The target is Baculoviral IAP repeat-containing protein 7-B-like from Lingula unguis.

Target sequence: MRVEDFAVDALFAGPAYPQFTDICNRRATFGTWPLFLPELPDKLQAAGFFYTGFCDYVTCFYCGGQLRNWEDEGGSLTNVAWLEHARWVPRCPFLIAEKGQQFIDMVQSIYPPK

Starting antibody Fv, with its heavy (HC) and light (LC) chains each numbered sequentially: VH: QVQLVQSGAEVKKPGASVKVSCKASGYTFTHYDISWVRQAPGQGLEWMGVIDSSGSTNYAQKLQGRVTMTTDTSTSTAYMELRSLRSDDTAVYYCARDNDIPLDVWGQGTTVTVSS VL: DIQMTQSPSSLSASVGDRVTITCRASEDVRKLLSWYQQKPGKAPKLLIYAIDKLQTGVPSRFSGSGSGTDFTLTISSLQPEDFATYYCQQNFNRVTFGQGTKLEIK

The predicted pose of the binder on its target:
């Protein structure tokens, strides 16, 4: 997965995409989702992501972090969206508020940045 | 410090329902999921499903349609209800804090006995 | 579902022995492999997560190794309190436990 650089000022500016603060608005973006992974869209929207409409790119409504190259994991994925959010964008204020620092620290210890 | 305390043992007849509670303390309840795992006498562990603090659930395939998991965030309590009980549902039922990687804290278990 | 197969199903060992328990997944579970210890009448206790990360408070005689589909729990020098049943668990796709390995005193 690849993530664009994020300004630290996301910690001071609020959501990058305020219209997607409501999870129902995020859910609505997945109508054209290209991968047949039955539970991945539900996990992505719960983890703050909306679908950009391009390839398999999703963007966090708060930090603006963009993730792609979602693999076919077979069946139901219970933890991949939050795990990848914490792996690539550990300082996202939405992530910190929803999952707490202990979860983020654990993910970072398992999957150190490359 | 981090603790999950479950409701007491239950004896049920086939066809009844059981609802087990799991009260969490010592951590931010909404930061973690709750998984439910059962263990029949002399058998291994069987995952039943998971619920997050928003009420979103993912159930084990064989229990789909018979199980309902809920939470009450105001009391930091998770619930598991199993319907249409059969004798092979006799087990110890555990709740566990699901950190999306391990099940790191477990409740003490609730024995449910289903007998005629 | 991903099948988790443990070997052996049971084994007998003496205090001070080195013990290995293996776990094989039917599919790649990446690093999402944990080990639990369960004593009779007690809830399982997390020992190791992410293949080789020791949970806080777990003695260093416990170690984990492996990758992808093949995993090993090692106890380097058995103590009396280590006689228990051990389970591996994946949570890459839903949650599946191995069938368990009962470690008994010889």
């Amino acid at each position: 997965m690849r993530v664009e650089d994020f300004a630290v000022d996301a910690l001071f500016a609020g959501p990058a995409y305020p219209q997607f603060t409501d999870i129902c608005n995020r859910r609505a973006t997945f109508g054209t989702w290209p991968l047949f992974l039955p539970e991945l869209p539900d996990k992505l929207q719960a983890a703050g992501f909306f679908y950009t409409g391009f390839c398999d790119y999703v963007t966090c409504f708060y930090c603006g972090g963009q993730l792609r190259n979602w693999e076919d994991e077979g069946g139901s994925l219970t933890n991949v969206a939050w795990l990848e959010h914490a792996r690539w964008v550990p300082r996202c204020p939405f992530l910190i508020a929803e999952k707490g620092q202990q979860f983020i620290d654990m993910v970072q210890s398992i999957y150190p940045p490359k | 410090q981090v603790q999950l305390v479950q409701s007491g043992a239950e004896v049920k007849k086939p066809g009844a329902s059981v609802k087990v509670s799991c009260k969490a303390s010592g951590y931010t309840f909404t930061h973690y999921d709750i998984s439910w795992v059962r263990q029949a006498p002399g058998q291994g562990l069987e995952w039943m499903g998971v619920i997050d603090s928003s009420g979103s659930t993912n159930y084990a395939q064989k229990l789909q349609g018979r199980v309902t998991m809920t939470t009450d965030t105001s009391t930091s309590t998770a619930y598991m209800e199993l319907r249409s009980l059969r004798s092979d549902d006799t087990a110890v039922y555990y709740c566990a804090r699901d950190n999306d990687i391990p099940l790191d804290v477990w409740g003490q278990g609730t024995t449910v006995t289903v007998s005629s | 579902d991903i099948q988790m197969t443990q070997s052996p199903s049971s084994l007998s060992a003496s205090v001070g022995d080195r013990v290995t328990i293996t776990c094989r997944a039917s599919e790649d579970v990446r690093k999402l492999l944990s080990w639990y210890q369960q004593k009779p009448g007690k809830a399982p206790k997390l020992l190791i997560y992410a293949i080789d990360k020791l949970q806080t408070g777990v003695p260093s005689r416990f170690s984990g190794s492996g990758s992808g589909t093949d995993f090993t729990l090692t106890i380097s020098s058995l103590q009396p309190e280590d006689f228990a049943t051990y389970y591996c668990q994946q949570n890459f796709n839903r949650v599946t436990f191995g069938q368990g390995t009962k470690l008994e005193i010889k």

Every structure and effect described here is a computational prediction, not a measurement.

Step 1 combines LC Lys31Glu and LC Asn93Arg. The CDR-L1 lysine rests on target Ile110 and hydrogen-bonds to its backbone, while the CDR-L3 asparagine lies against target Gly75. With these mutations, predicted affinity falls, and the starting design remains the parent sequence. The variant cannot be placed reliably. One possible cause is that glutamate cannot donate lysine's hydrogen bond.

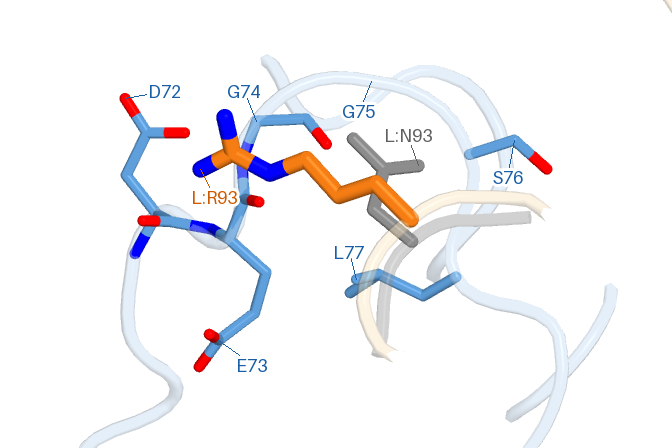
LC Asn93Arg is overlaid on the parent pose beside target Asp72 to Leu77, with the old side chain gray, the new one orange and the target blue. These views use one predicted model apiece and draw its polar contacts as dashes; a bond that most other predictions lack is treated as absent in the text.

Step 2 makes LC Lys31Leu and, in CDR-L2, LC Ala50Leu. Both original residues contact target Ile110. Predicted affinity worsens greatly, and the pair is discarded. No dependable pose emerges, but a lost hydrogen bond or crowding at the alanine site could be responsible.

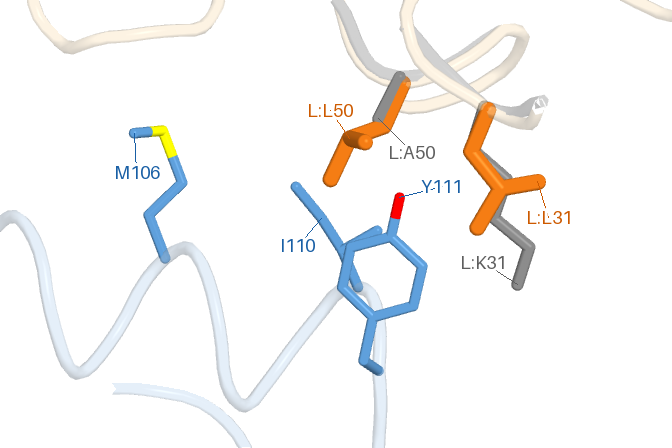
LC Ala50Leu and LC Lys31Leu are overlaid on the parent pose near target Met106, Ile110 and Tyr111.

Step 3 joins HC Thr30Ser, HC Asn99Val and LC Tyr49Glu. The threonine grazes target Glu98, the asparagine grazes target Phe103 and Met106, and the framework tyrosine lies against target Met106 and Ile110. When these mutations are introduced, the modelled complex is weaker, so the parent stands. The geometry is uncertain, although a carboxylate is probably a poor substitute for an aromatic ring on this nonpolar surface.

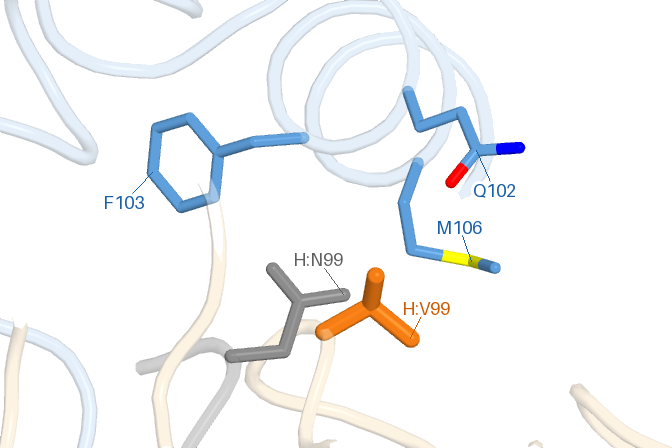
HC Asn99Val is shown with target Gln102, Phe103 and Met106.

Step 4 tests HC His31Ser, HC Asp100Gly and LC Phe92Leu. The CDR-H1 histidine hydrogen-bonds to the backbone of target Ala97 and contacts Glu98 and Lys99. The CDR-H3 aspartate meets target Asn79, and the CDR-L3 phenylalanine meets target Glu73. Should these be adopted, the target is expected to be held about equally tightly, and the parent is kept. In a shifted pose, the serine contacts target Trp82 and hydrogen-bonds to Glu98, while the glycine and leucine touch little. New hydrogen bonds from HC Thr28 and HC Tyr32 may offset the losses.

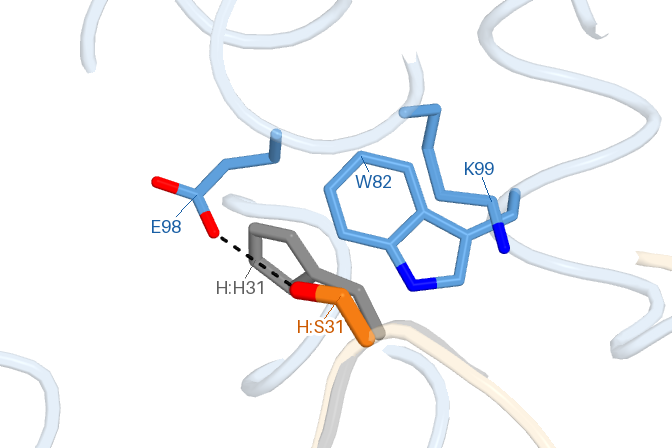
HC His31Ser appears with target Trp82, Glu98 and Lys99, with the parent overlaid on the new pose.

Step 5 pairs HC Asp100Glu with LC Asn91His. The aspartate lies against target Asn79, while the CDR-L3 asparagine has no consistent partner. This variant is predicted to bind more tightly and becomes the parent sequence. The glutamate keeps the contact with target Asn79, which the histidine just reaches. Longer side chains may fit this loop better, but neither mutation can be credited alone.

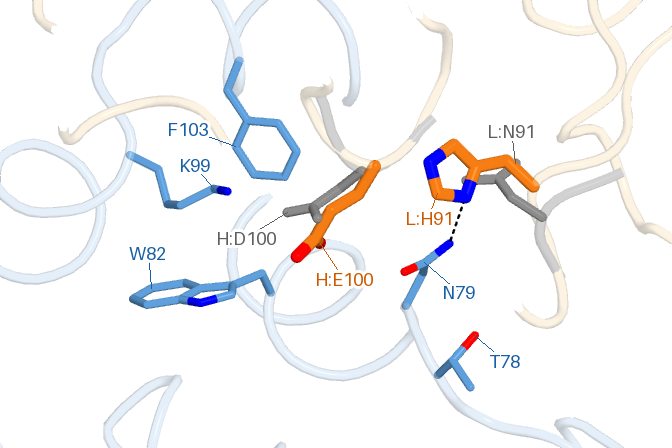
HC Asp100Glu and LC Asn91His are shown with target Thr78, Asn79, Trp82, Lys99 and Phe103.

Step 6 introduces HC His31Gln, HC Arg97Asn and LC Lys53Gln. The histidine bonds to the backbone of target Ala97 and now contacts Lys99 and Gly100. The arginine brushes target Gln102, and the lysine brushes target Ser109 and Ile110. With these in place, predicted engagement is far worse, and the set is dropped. The pose is unresolved, and since serine replaces this histidine without net cost in step 4, losing the ring need not be the cause.

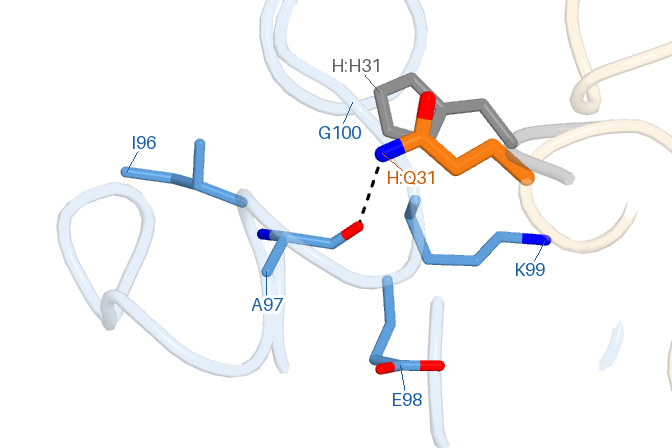
HC His31Gln is shown beside target Ile96 to Gly100.

Step 7 makes HC Ile101Leu and LC Ala50Phe. The CDR-H3 isoleucine sits against target Met106 and Ile110, and the alanine also meets Ile110. With this pair, computed affinity falls sharply, so neither is retained. No trustworthy pose results. As in step 2, a larger residue at LC position 50 may crowd the target helix, though leucine's different branching could also matter.

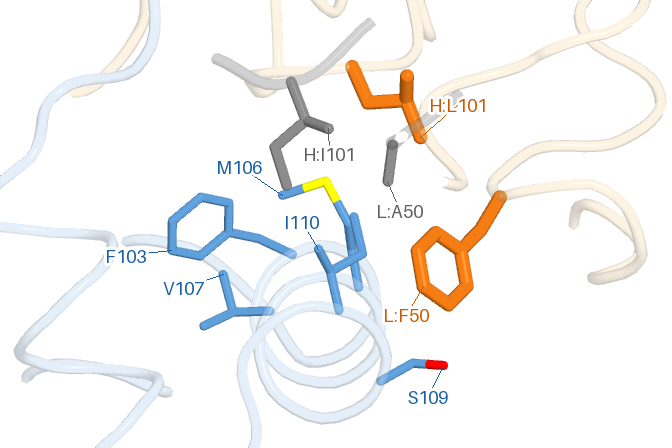
HC Ile101Leu and LC Ala50Phe appear with target Phe103, Met106, Val107, Ser109 and Ile110.

Step 8 combines HC Thr30Ser and HC Glu100Lys. The threonine skims target Glu98, and the glutamate contacts target Asn79. Predicted affinity worsens greatly, leaving the parent unchanged. The binder's placement is uncertain, but a positive charge may be unwelcome near target Lys99. The serine, also present in step 3, could share the blame.

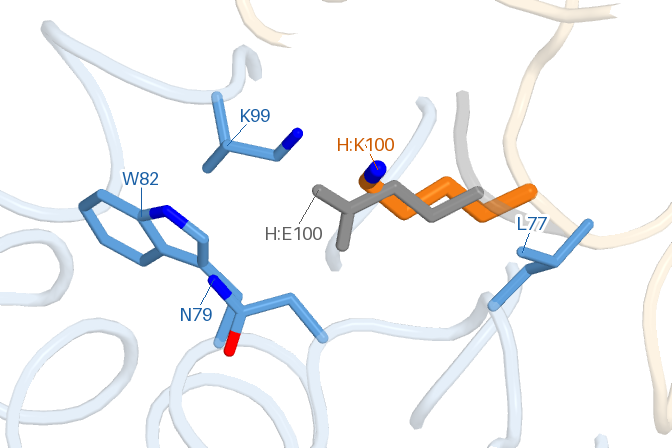
HC Glu100Lys is shown with target Leu77, Asn79, Trp82 and Lys99.

Step 9 tests HC Glu100Leu and LC Tyr49Gly, replacing residues that contact target Asn79 and Met106, respectively. When both are introduced, the predicted complex is weaker, and they are set aside. In a different pose, the leucine nestles among target Thr78, Asn79, Leu83 and Phe103, while the glycine scarcely reaches Met106. The added packing apparently fails to repay the loss of the ring, the charge or both.

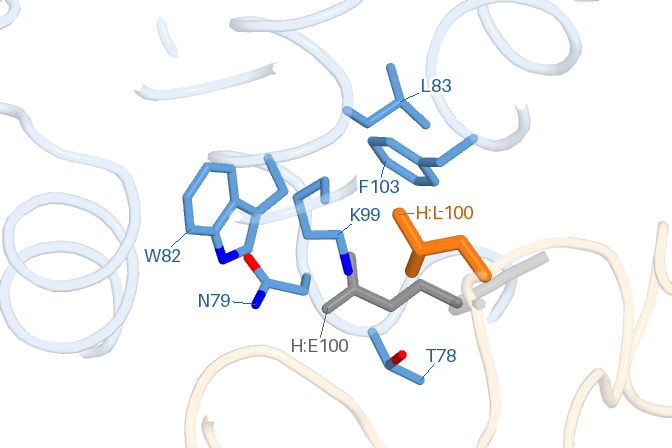
HC Glu100Leu appears with target Thr78, Asn79, Trp82, Leu83, Lys99 and Phe103.

Step 10 pairs HC His31Asp with LC Leu32Phe. The histidine bonds to the backbone of target Ala97, whereas the CDR-L1 leucine makes no lasting contact. Should these be adopted, the target is expected to be held much more weakly, so the parent stays. Without a reliable pose, repulsion between the aspartate and target Glu98 is only a conjecture, as is crowding by the phenylalanine.

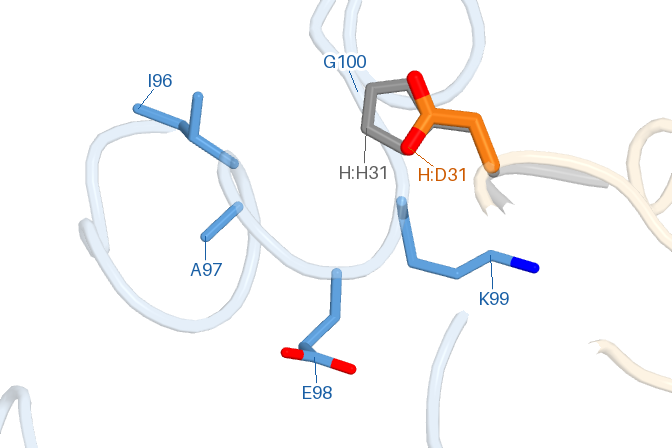
HC His31Asp is overlaid on the parent pose beside target Ile96 to Gly100.

Step 11 makes HC Glu100Gly and LC Phe92Leu. The glutamate meets target Asn79, and the phenylalanine lightly touches target Glu73, Ser76 and Thr78. The variant is predicted to bind more loosely and is not kept. The pose shifts, leaving the glycine grazing target Met106 and the leucine grazing target Tyr111. Packing develops on target Leu77, but LC Lys31 loses its hydrogen bond to Ile110. The same two residues appear without net cost in step 4, suggesting that their effect depends on the surrounding sequence.

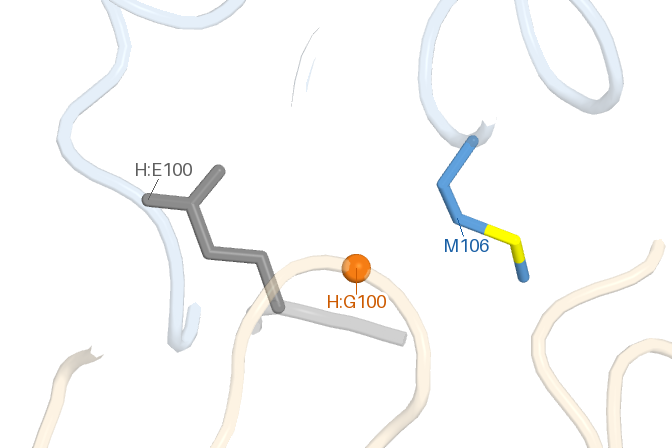
HC Glu100Gly appears near target Met106, with the parent overlaid on the new pose.

Step 12 introduces HC Asp33Ser and LC Lys31Trp. The CDR-H1 aspartate just reaches target Lys99, and the lysine bonds to the backbone of target Ile110. With these in place, modelled engagement is far worse, and both are rejected. The serine has no regular partner, while the tryptophan lies against target Leu83 and Ile110 without the hydrogen bond. Acidic, aliphatic and aromatic replacements of this lysine all accompany losses, which suggests that it matters, although none is tested alone.

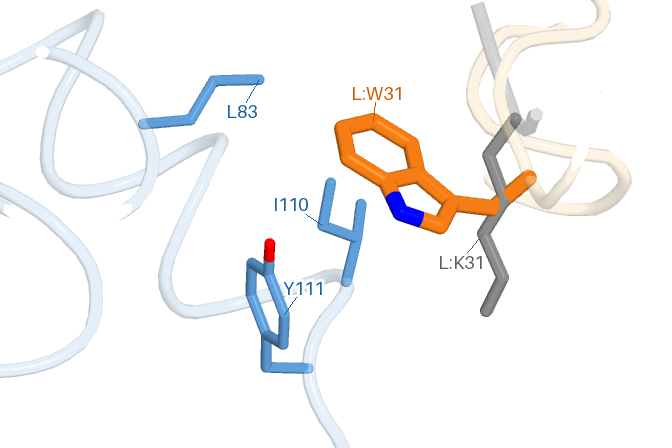
LC Lys31Trp is shown with target Leu83, Ile110 and Tyr111.

Step 13 joins HC Tyr32Trp, HC Arg97Tyr and LC Tyr49Asp. HC Tyr32 hydrogen-bonds to target Gln102, which the arginine brushes, and LC Tyr49 rests on target Met106. With these mutations, predicted affinity falls steeply, and the parent is retained. No pose is well defined, but the result agrees with steps 3 and 9 in suggesting that target Met106 favors a neighboring ring.

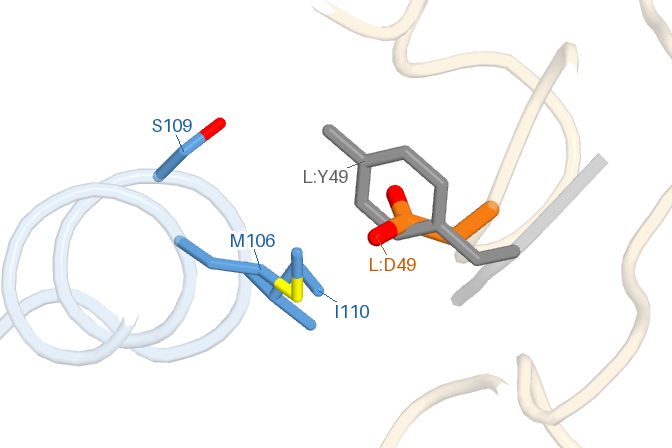
LC Tyr49Asp appears with target Met106, Ser109 and Ile110.

Step 14 combines HC Asp52Tyr and HC Asn58Asp in CDR-H2 with LC Arg30Asp in CDR-L1. HC Asp52 has no stable contact, and the asparagine skims target Thr78. The arginine, salt-bridged to target Glu71 and Glu73 at the start, only grazes Asp72 in the current parent. Predicted affinity improves, and this variant becomes the parent sequence. LC Asp30 contacts and hydrogen-bonds to target Tyr111, LC Lys53 settles against target Ile110, and HC Tyr52 brushes target Lys43 and Asn79. These gains plausibly outweigh placing HC Asp58 near the like charge of target Glu39.

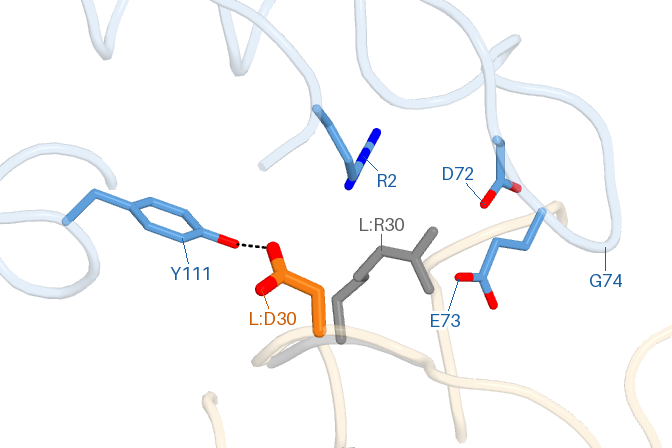
LC Arg30Asp is shown with target Arg2, Asp72, Glu73, Gly74 and Tyr111.

Step 15 tests HC Asp33Trp and LC Lys53Met. The aspartate lightly touches target Lys99, and the CDR-L2 lysine rests on target Ile110. When these are introduced, the computed complex is weaker, so the parent stands. The tryptophan lies against target Thr78 and Asn79, but the methionine only skims Ser109, and HC Ile101 also loses its packing with target Ile110. Contacts gained elsewhere seem unable to compensate for less packing on this helix.

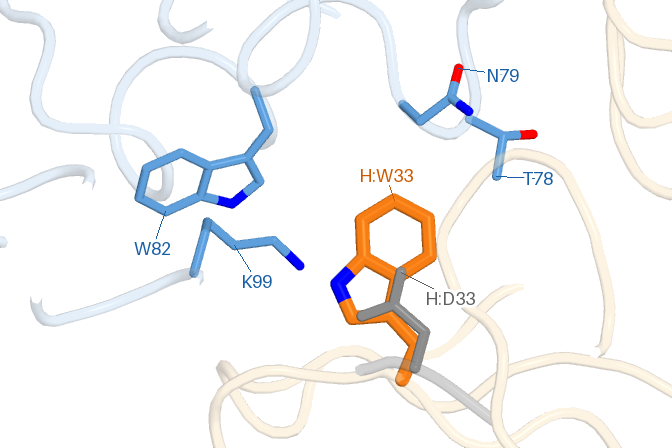
HC Asp33Trp appears with target Thr78, Asn79, Trp82 and Lys99.

Step 16 pairs HC Ser56Thr with LC Arg94Leu. The CDR-H2 serine has no consistent partner, and the CDR-L3 arginine just reaches target Glu39. Should these be adopted, the target is expected to be held more tightly, so both are carried forward. The threonine likewise finds no partner, but the leucine rests on target Thr78 and hydrogen-bonds to it through its own backbone. HC Asp58 also gains a salt bridge to target Lys43. Better seating of the loops may explain the gain, though the two mutations are not separated.

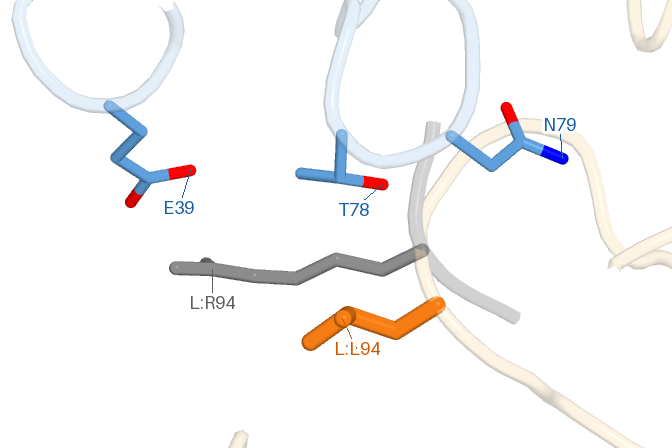
LC Arg94Leu is shown with target Glu39, Thr78 and Asn79.

The product of step 16 is the best design overall, with a confidently modelled interface and far better predicted binding than the start. It carries HC Asp52Tyr, Ser56Thr, Asn58Asp and Asp100Glu, together with LC Arg30Asp, Asn91His and Arg94Leu.

Final sequence: VH: QVQLVQSGAEVKKPGASVKVSCKASGYTFTHYDISWVRQAPGQGLEWMGVIYSSGTTDYAQKLQGRVTMTTDTSTSTAYMELRSLRSDDTAVYYCARDNEIPLDVWGQGTTVTVSS VL: DIQMTQSPSSLSASVGDRVTITCRASEDVDKLLSWYQQKPGKAPKLLIYAIDKLQTGVPSRFSGSGSGTDFTLTISSLQPEDFATYYCQQHFNLVTFGQGTKLEIK

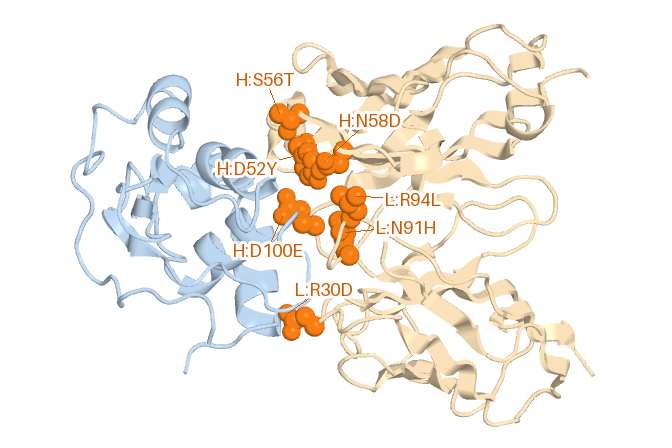
The whole final complex is shown with the target pale blue, the binder pale orange and the side chains that differ from the start as orange spheres.

The predictions favor a binder that covers the target's nonpolar helix face at Met106 and Ile110, using a branched isoleucine at HC 101, an aromatic ring at LC 49, a small residue at LC 50 and lysines at LC 31 and LC 53. Polar contacts surround this patch: HC His31 bonds to the backbone of target Ala97, LC Asp30 to target Tyr111, and HC Tyr52 and HC Asp58 to target Lys43. The target loop from Gly75 to Asn79 is best met by glutamate at HC 100 and by LC 91 to 94, which supply backbone hydrogen bonds and a nonpolar leucine beside target Thr78.

Because the mutations come in groups, each preference remains an inference. The predictions argue against enlarging LC Ala50, replacing LC Lys31, putting an acid or glycine at LC 49, reversing the charge at HC 100, and giving up packing on target Ile110 for new contacts elsewhere.